Researcher: A tyrosine stands out from a helix of the target, beside an exposed strand edge. The protein is an acyl-CoA thioester hydrolase from Acetobacteraceae.

Its sequence is: MPRHHRATYRVYYEDTDALGVMYYAQYLAYAERGRTEALRTEGASVAEMVRLHGCGFVVRHVSLDCLKPVVLDDLITVVSGVTALGGATVKLNQILERDGVAVARLEVTLACVRPNGSPTRIPQRWREVLEGMRSGE

The starting 70-residue minibinder is: HKRRRLRRYRIRARRSTSFLTIVELVLAMLPPAPRGHPTLDIDFDVRSGVAFVRVRLPDETFEFLVPLAD

Structure prediction before any mutation:
């Protein structure tokens, strides 16, 4: 049972400035894709959660530590793990790696919400997948 | 000064504006990054039609009040 999920992406021109350096916002975008893929790979896609339960995840907090620049044509791996799981909330640590070396670290807090924005309990199947992603005991 | 400076901004956005778009607007208002590698700590809170974004850099903190309107 994996505790961390890995997803690998190529950095394209659209992600970078005129000098080929990736925009800070794109770190957040790739991190989002990585954690979304973690759920989909385990049979618990976010689209299905919306369809079956009428709820979805929104970001409440993100911390981004940029350790090294990311540039055009880099191959980065988003490594995602869960550090805390509450009734309506989940906290994740995410690492962006290039060639096995961390280039960025993120801490993310998501909340499960109804269409009106009110918190709601994470549905059981998604909770089980997220619990399987917990790092450390 | 040794203390971290605090700067505050007010930016209007549509209610439909996504988290990433709000972050892009905020990051565009920051000074160009130095050659060092900044740590960005971004708090995003949406309540009562307002998003609050705080960005902490080593020497400066920016706070953005973003009213969401249609």
């Amino acid at each position: 049972m994996p505790r961390h999920h890995r997803a690998t992406y190529r950095v394209y021109y659209e992600d970078t400035d005129a000098l080929g350096v990736m925009y800070y916002a794109q770190y957040l975008a790739y991190a989002e894709r990585g954690r979304t893929e973690a759920l989909r790979t385990e049979g618990a896609s976010v689209a299905e959660m919306v369809r079956l339960h009428g709820c979805g995840f929104v970001v409440r907090h993100v911390s981004l530590d940029c350790l090294k620049p990311v540039v055009l044509d880099d191959l980065i791996t988003v490594v995602s793990g869960v550090t805390a799981l509450g009734g309506a909330t989940v906290k994740l640590n995410q690492i962006l790696e290039r060639d096995g070396v961390a280039v960025a670290r993120l801490e993310v807090t998501l909340a499960c919400v109804r269409p009106n924005g009110s918190p709601t309990r994470i549905p059981q199947r998604w909770r089980e997948v997220l619990e399987g992603m917990r790092s450390g005991e | 000064h040794k203390r971290r400076r605090l700067r505050r901004y007010r930016i209007r956005a549509r209610r439909s504006t996504s988290f990433l778009t709000i972050v892009e607007l905020v990051l565009a208002m920051l000074p160009p990054a130095p050659r060092g590698h900044p740590t960005l700590d971004i708090d995003f809170d949406v309540r009562s039609g307002v998003a609050f974004v705080r960005v902490r850099l080593p020497d400066e903190t920016f706070e953005f009040l973003v009213p969401l309107a249609d």

How do they meet?

Modeller: Every structure and outcome here comes from a prediction model, not from measurement. The binder's second strand pairs with the target's strand from Arg60 to Cys66. Its first helix lies against the target helix carrying that tyrosine, Tyr24.

Researcher: What do L20N and F44W do in the first trial?

Modeller: They leave predicted binding about unchanged, so the parent sequence stays. In the binder's first helix, Leu20 rests against target Leu28 and Ala29, whereas polar Asn20 finds no lasting partner. On the pairing strand, Trp44 keeps Phe44's backbone hydrogen bond to target Arg60, and the larger ring adds no contact.

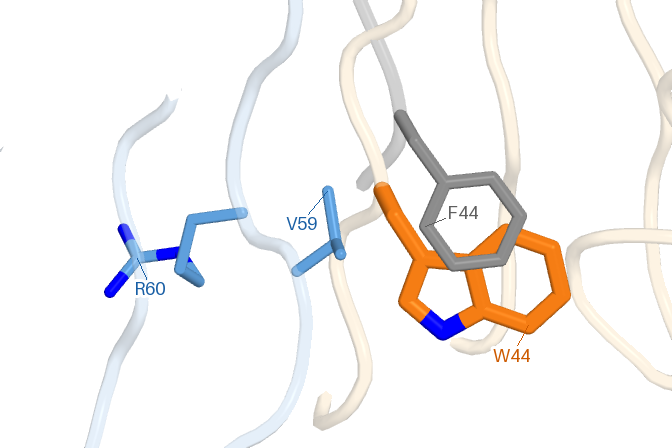
F44W near target Val59 and Arg60, with the old side chain gray, the new one orange and target residues blue. These views use one predicted model apiece and draw its polar contacts as dashes; the text counts only contacts that most of the models share.

Researcher: And L40I with F44N?

Modeller: This pair is predicted to strengthen binding and enters the parent sequence. Strand residue Ile40 keeps leucine's contact with target Tyr24 and backbone bond to Leu64, and now also packs against Leu64. Asn44 retains the pairing with target Arg60, lies against that residue and hydrogen-bonds to the Val59 backbone. Branched isoleucine suits strands, and an amide can satisfy exposed backbone groups, so either substitution could be responsible.

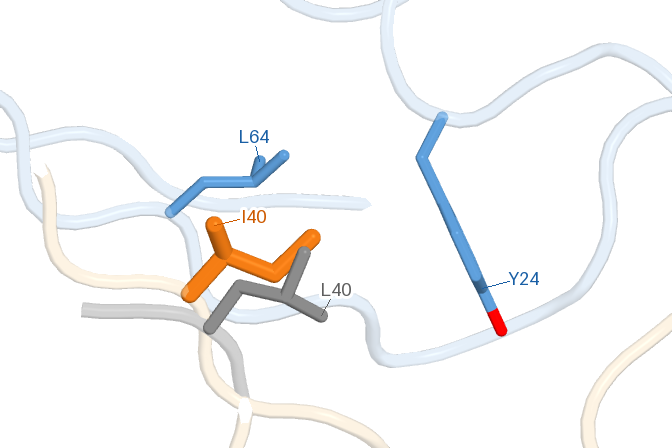
L40I beside target Tyr24 and Leu64.

Researcher: What about H37K, in the loop before that strand?

Modeller: It is computed to be neutral and is not kept. Lysine lies against target Leu67 as histidine does, but lacks histidine's hydrogen bond to that residue's backbone. The bond seems to matter little.

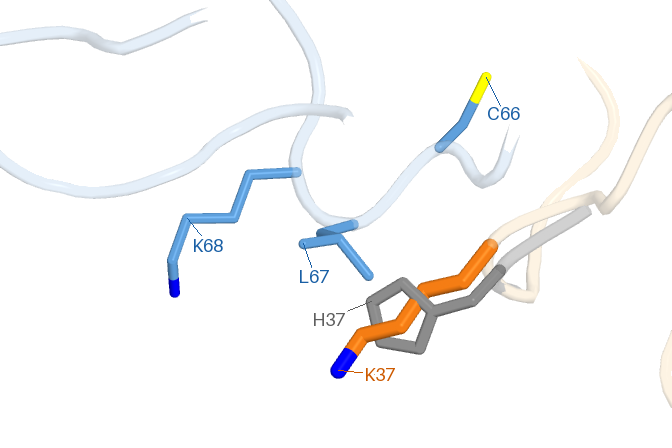
H37K near target Cys66, Leu67 and Lys68.

Researcher: How does P38F fare?

Modeller: It outperforms the parent sequence in silico by a wide margin and is carried forward. At the start of the pairing strand, Pro38 touches target Tyr24 and Cys66 and bonds to the Cys66 backbone. Phe38 does all this and also reaches target Tyr27, probably filling an aromatic niche that proline is too small to occupy. The preceding binder loop also engages target Tyr24, through hydrogen bonds from the Pro31 and Pro32 backbones and packing by Ala33.

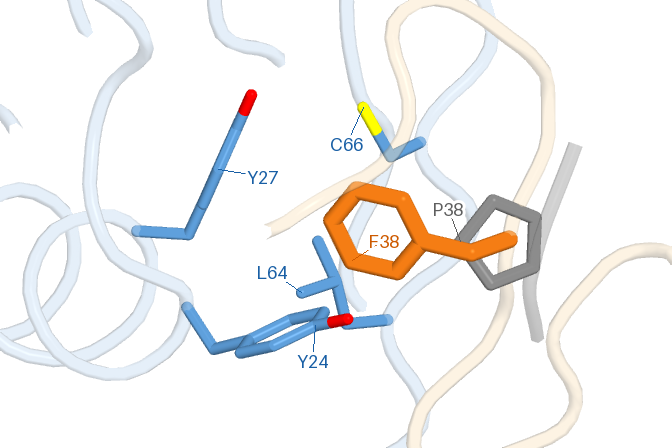
P38F among target Tyr24, Tyr27, Leu64 and Cys66.

Researcher: What happens with E24R in the binder's first helix?

Modeller: Predicted binding holds level, and the substitution is dropped. Glu24 only grazes target Ala25, while the longer arginine hydrogen-bonds to target Gln26. A bond at the rim may gain little because water competes for both partners.

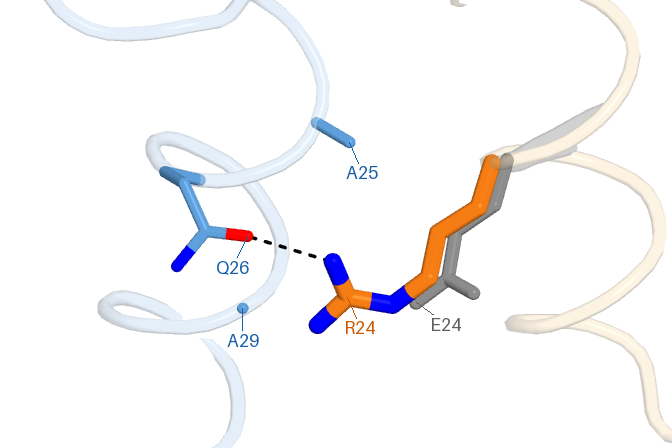
E24R near target Ala25, Gln26 and Ala29.

Researcher: And V46Y?

Modeller: That variant is expected to be a weaker binder, so valine stays. In the loop after the pairing strand, Val46 just brushes target Arg60 and Gly117. Tyrosine packs against target Val58 and Val59 and bonds to the Val59 backbone, but binder Ile42 loses its packing on target Val62. Accommodating the ring may disturb the neighboring strand.

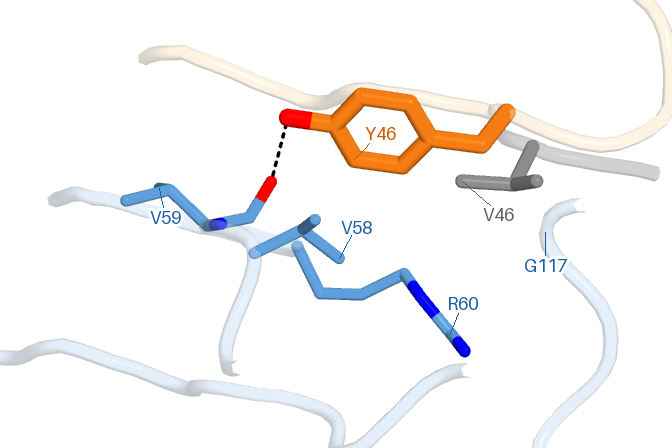
V46Y with target Val58, Val59, Arg60 and Gly117.

Researcher: What does V46L do at the same position?

Modeller: It performs about like the parent sequence in silico and is not adopted. Leucine reaches target Val58 and Arg60 without costing Ile42 its contact. There seems to be room for a somewhat larger aliphatic group, but no reward for it.

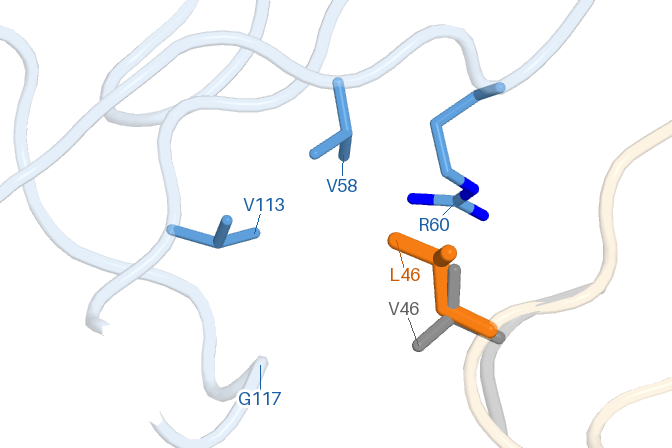
V46L with target Val58, Arg60, Val113 and Gly117.

Researcher: The next trial combines L30V and T39K.

Modeller: The combination is computed to be neutral, and neither is kept. Loop residue Val30 touches target Tyr24 as leucine does, and strand residue Lys39 lies against target Asp65 like threonine, with no salt bridge despite the opposite charges. The binder's loop readjusts around target Tyr24: Ala33 gains a backbone hydrogen bond, Pro32 loses its own, and Pro34 loses its packing.

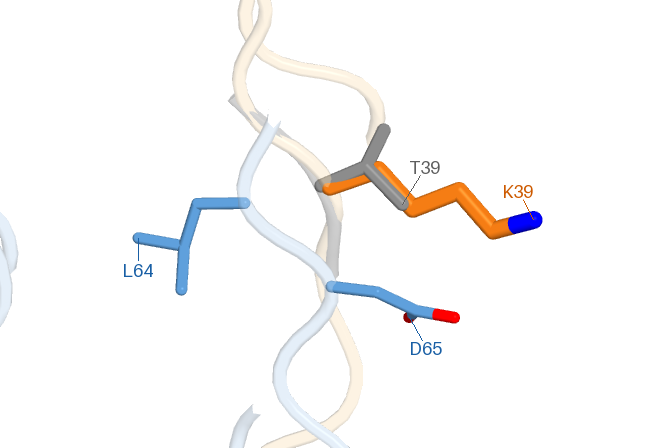
T39K beside target Leu64 and Asp65.

Researcher: What about D41E together with V46L?

Modeller: Predicted binding barely moves, so the parent sequence stands. On the strand, Asp41 hydrogen-bonds to target Ser63, while the longer glutamate rests against target His61 instead. Leu46 again meets target Val58. As V46L alone is neutral, the exchange at position 41 probably is too.

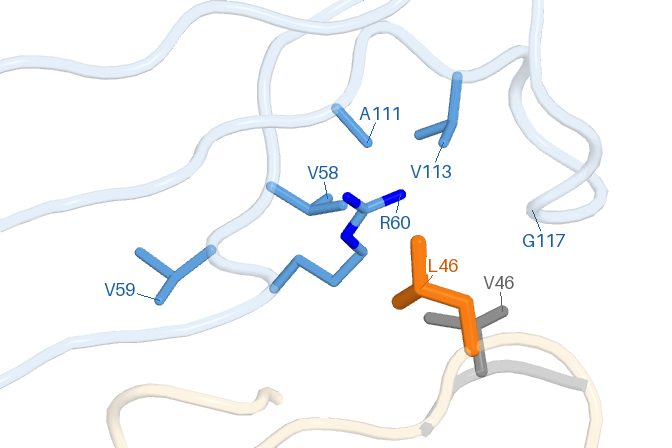
V46L near target Val58, Val59, Arg60 and Gly117.

Researcher: And R35D?

Modeller: It is predicted to weaken binding greatly and is discarded. From the binder's loop, Arg35 hydrogen-bonds to the backbone of target Leu19 and stretches against target Val21 and Pro69. Aspartate is short, cannot donate that bond and holds no steady contact. Binder Pro32 and Ile40 also lose contacts with target Tyr24, and His37 its bond to target Asp65, suggesting that arginine anchors this whole stretch.

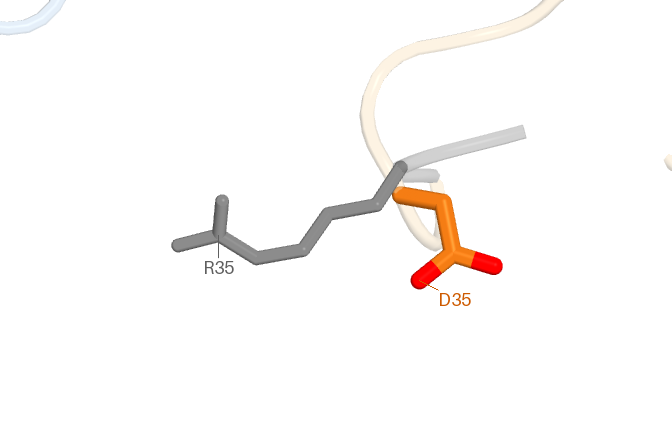
R35D, with the old binder laid onto the new pose and no target residue close enough to draw.

Researcher: What does S48R change?

Modeller: Essentially nothing in predicted binding, and serine remains. Neither side chain at this loop position makes lasting contact with the target, so the added charge has no evident partner.

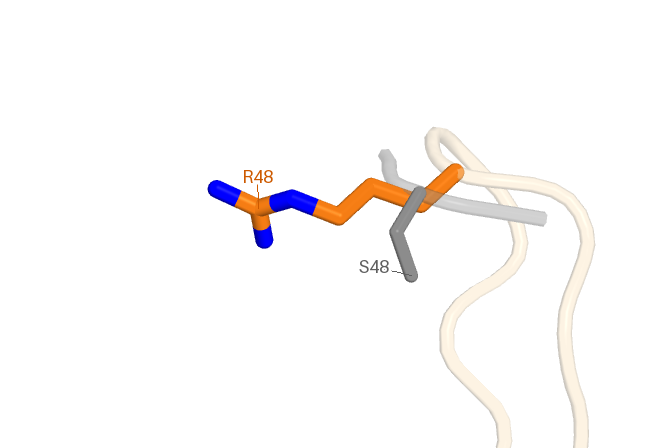
S48R, with no target residue close enough to draw.

Researcher: How about L27I with I42T?

Modeller: This pair underperforms badly in silico and is left behind. In the binder's helix, Ile27 preserves leucine's contacts with target Tyr24 and Ala25. On the strand, Thr42 keeps the backbone bonds to target His61 and Val62, but trades isoleucine's packing on Val62 for a hydrogen bond to its backbone. Binder Pro32 also loses its bond to target Tyr24. A hydroxyl may suit this hydrophobic spot poorly, or a branched residue may strain the helix; the trial cannot separate them.

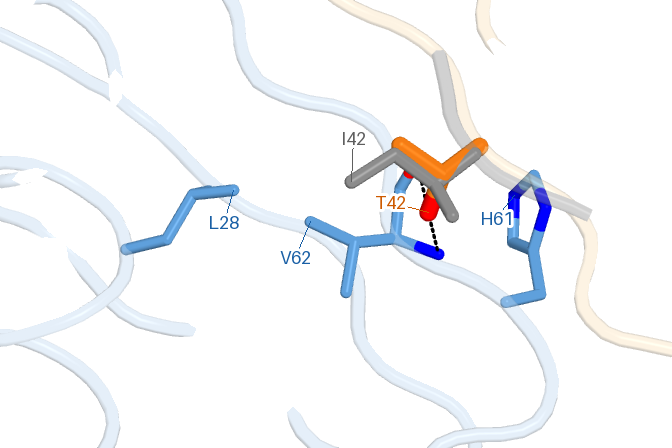
I42T near target Leu28, His61 and Val62.

Researcher: What if E24R and T39K come together?

Modeller: The variant is expected to bind about as well as the parent sequence, which is retained. Binder Arg24 again bonds to target Gln26, and Lys39 again simply lies against target Asp65. Extra positive charge here brings no evident benefit.

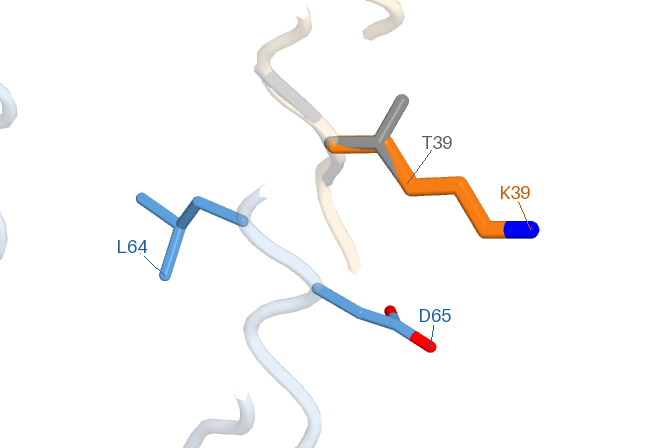
T39K next to target Leu64 and Asp65.

Researcher: And T21G, in the first helix?

Modeller: It is computed to be neutral and is not taken up. Neither residue touches the target consistently. Binder Phe19, Leu20 and Val23 gain contacts with target Val62, Leu28 and Ala25 respectively, while Ile42 loses its packing on Val62. Those gains may offset the loss, or that one contact may not be decisive.

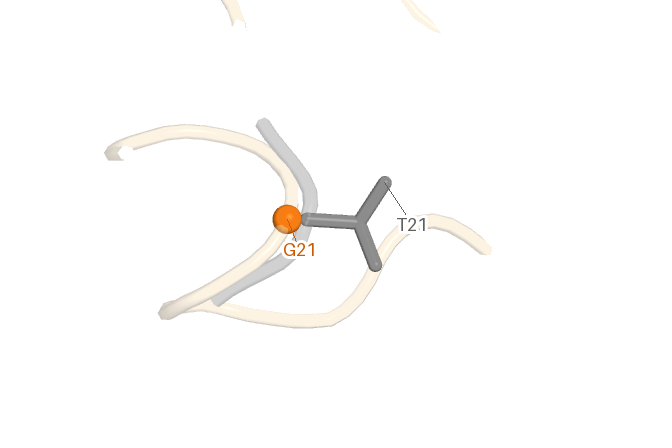
T21G, with no target residue near enough to show.

Researcher: What does H37K do now that Phe38 is its neighbor?

Modeller: Predicted binding is again about the same, so histidine stays. In this parent sequence it hydrogen-bonds to target Asp65. Lysine gives up that bond but still lies against target Leu67, so the bond appears dispensable here too.

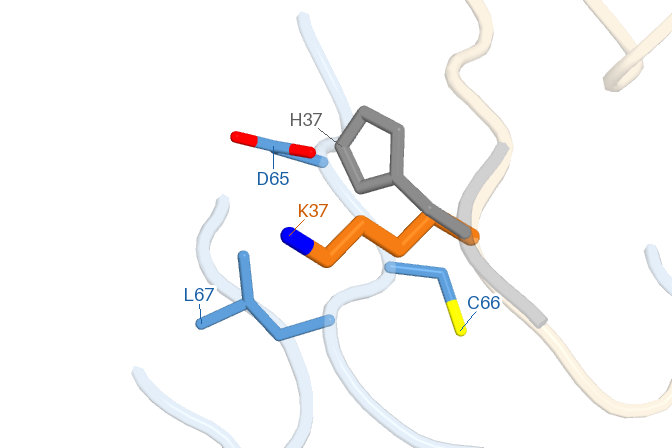
H37K near target Asp65, Cys66 and Leu67.

Researcher: And T39V, on the pairing strand?

Modeller: It is computed to be strongly unfavorable and is not kept. Valine touches target Asp65 just as threonine does. Yet binder Leu30, Pro31 and Pro32 lose their hold on target Tyr24, while Phe19, Leu20 and Val23 in the helix gain contacts. Since lysine is tolerated in both its pairings, a polar group may be preferred beside the aspartate, though the local contacts do not explain so large an effect.

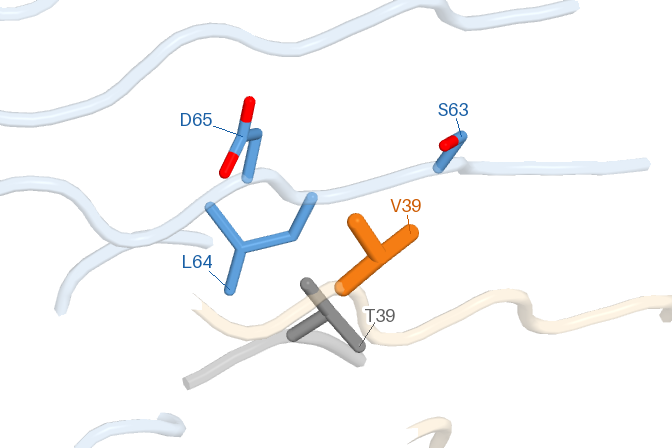
T39V beside target Ser63, Leu64 and Asp65.

Researcher: Which design is best overall?

Modeller: The one carrying P38F, L40I and F44N, which is expected to be a much stronger binder than the start, with a confidently modelled interface.

Its sequence is: HKRRRLRRYRIRARRSTSFLTIVELVLAMLPPAPRGHFTIDIDNDVRSGVAFVRVRLPDETFEFLVPLAD

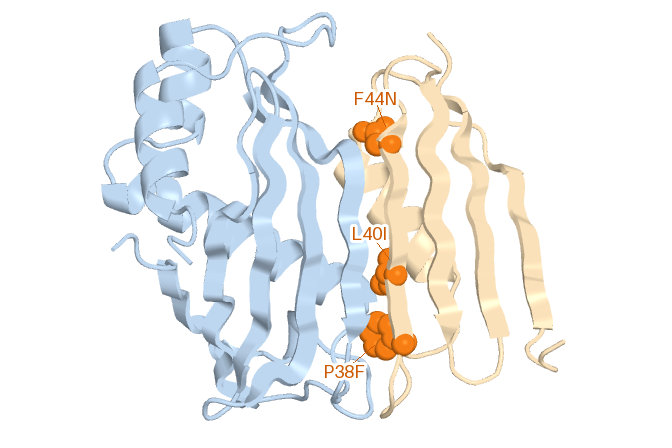
The final complex, with the target pale blue, the binder pale orange and side chains that differ from the start as orange spheres.

Researcher: So what does this target want from a binder?

Modeller: The predictions favor a strand paired along target Arg60 to Cys66, with a loop wrapped around target Tyr24. On the binder, they favor an aromatic ring at 38 reaching target Tyr24 and Tyr27, and arginine at 35 reaching the target's Leu19 backbone. Isoleucine at 40 and asparagine at 44 are favored as a pair. Position 39 seems to need a polar side chain, while hydrophobic Leu27 and Ile42 are best kept, though they are only changed together. Binder positions 21, 24, 37 and 48 tolerate the substitutions tried. The predictions argue against aspartate at 35, valine at 39, tyrosine at 46, and isoleucine at 27 combined with threonine at 42.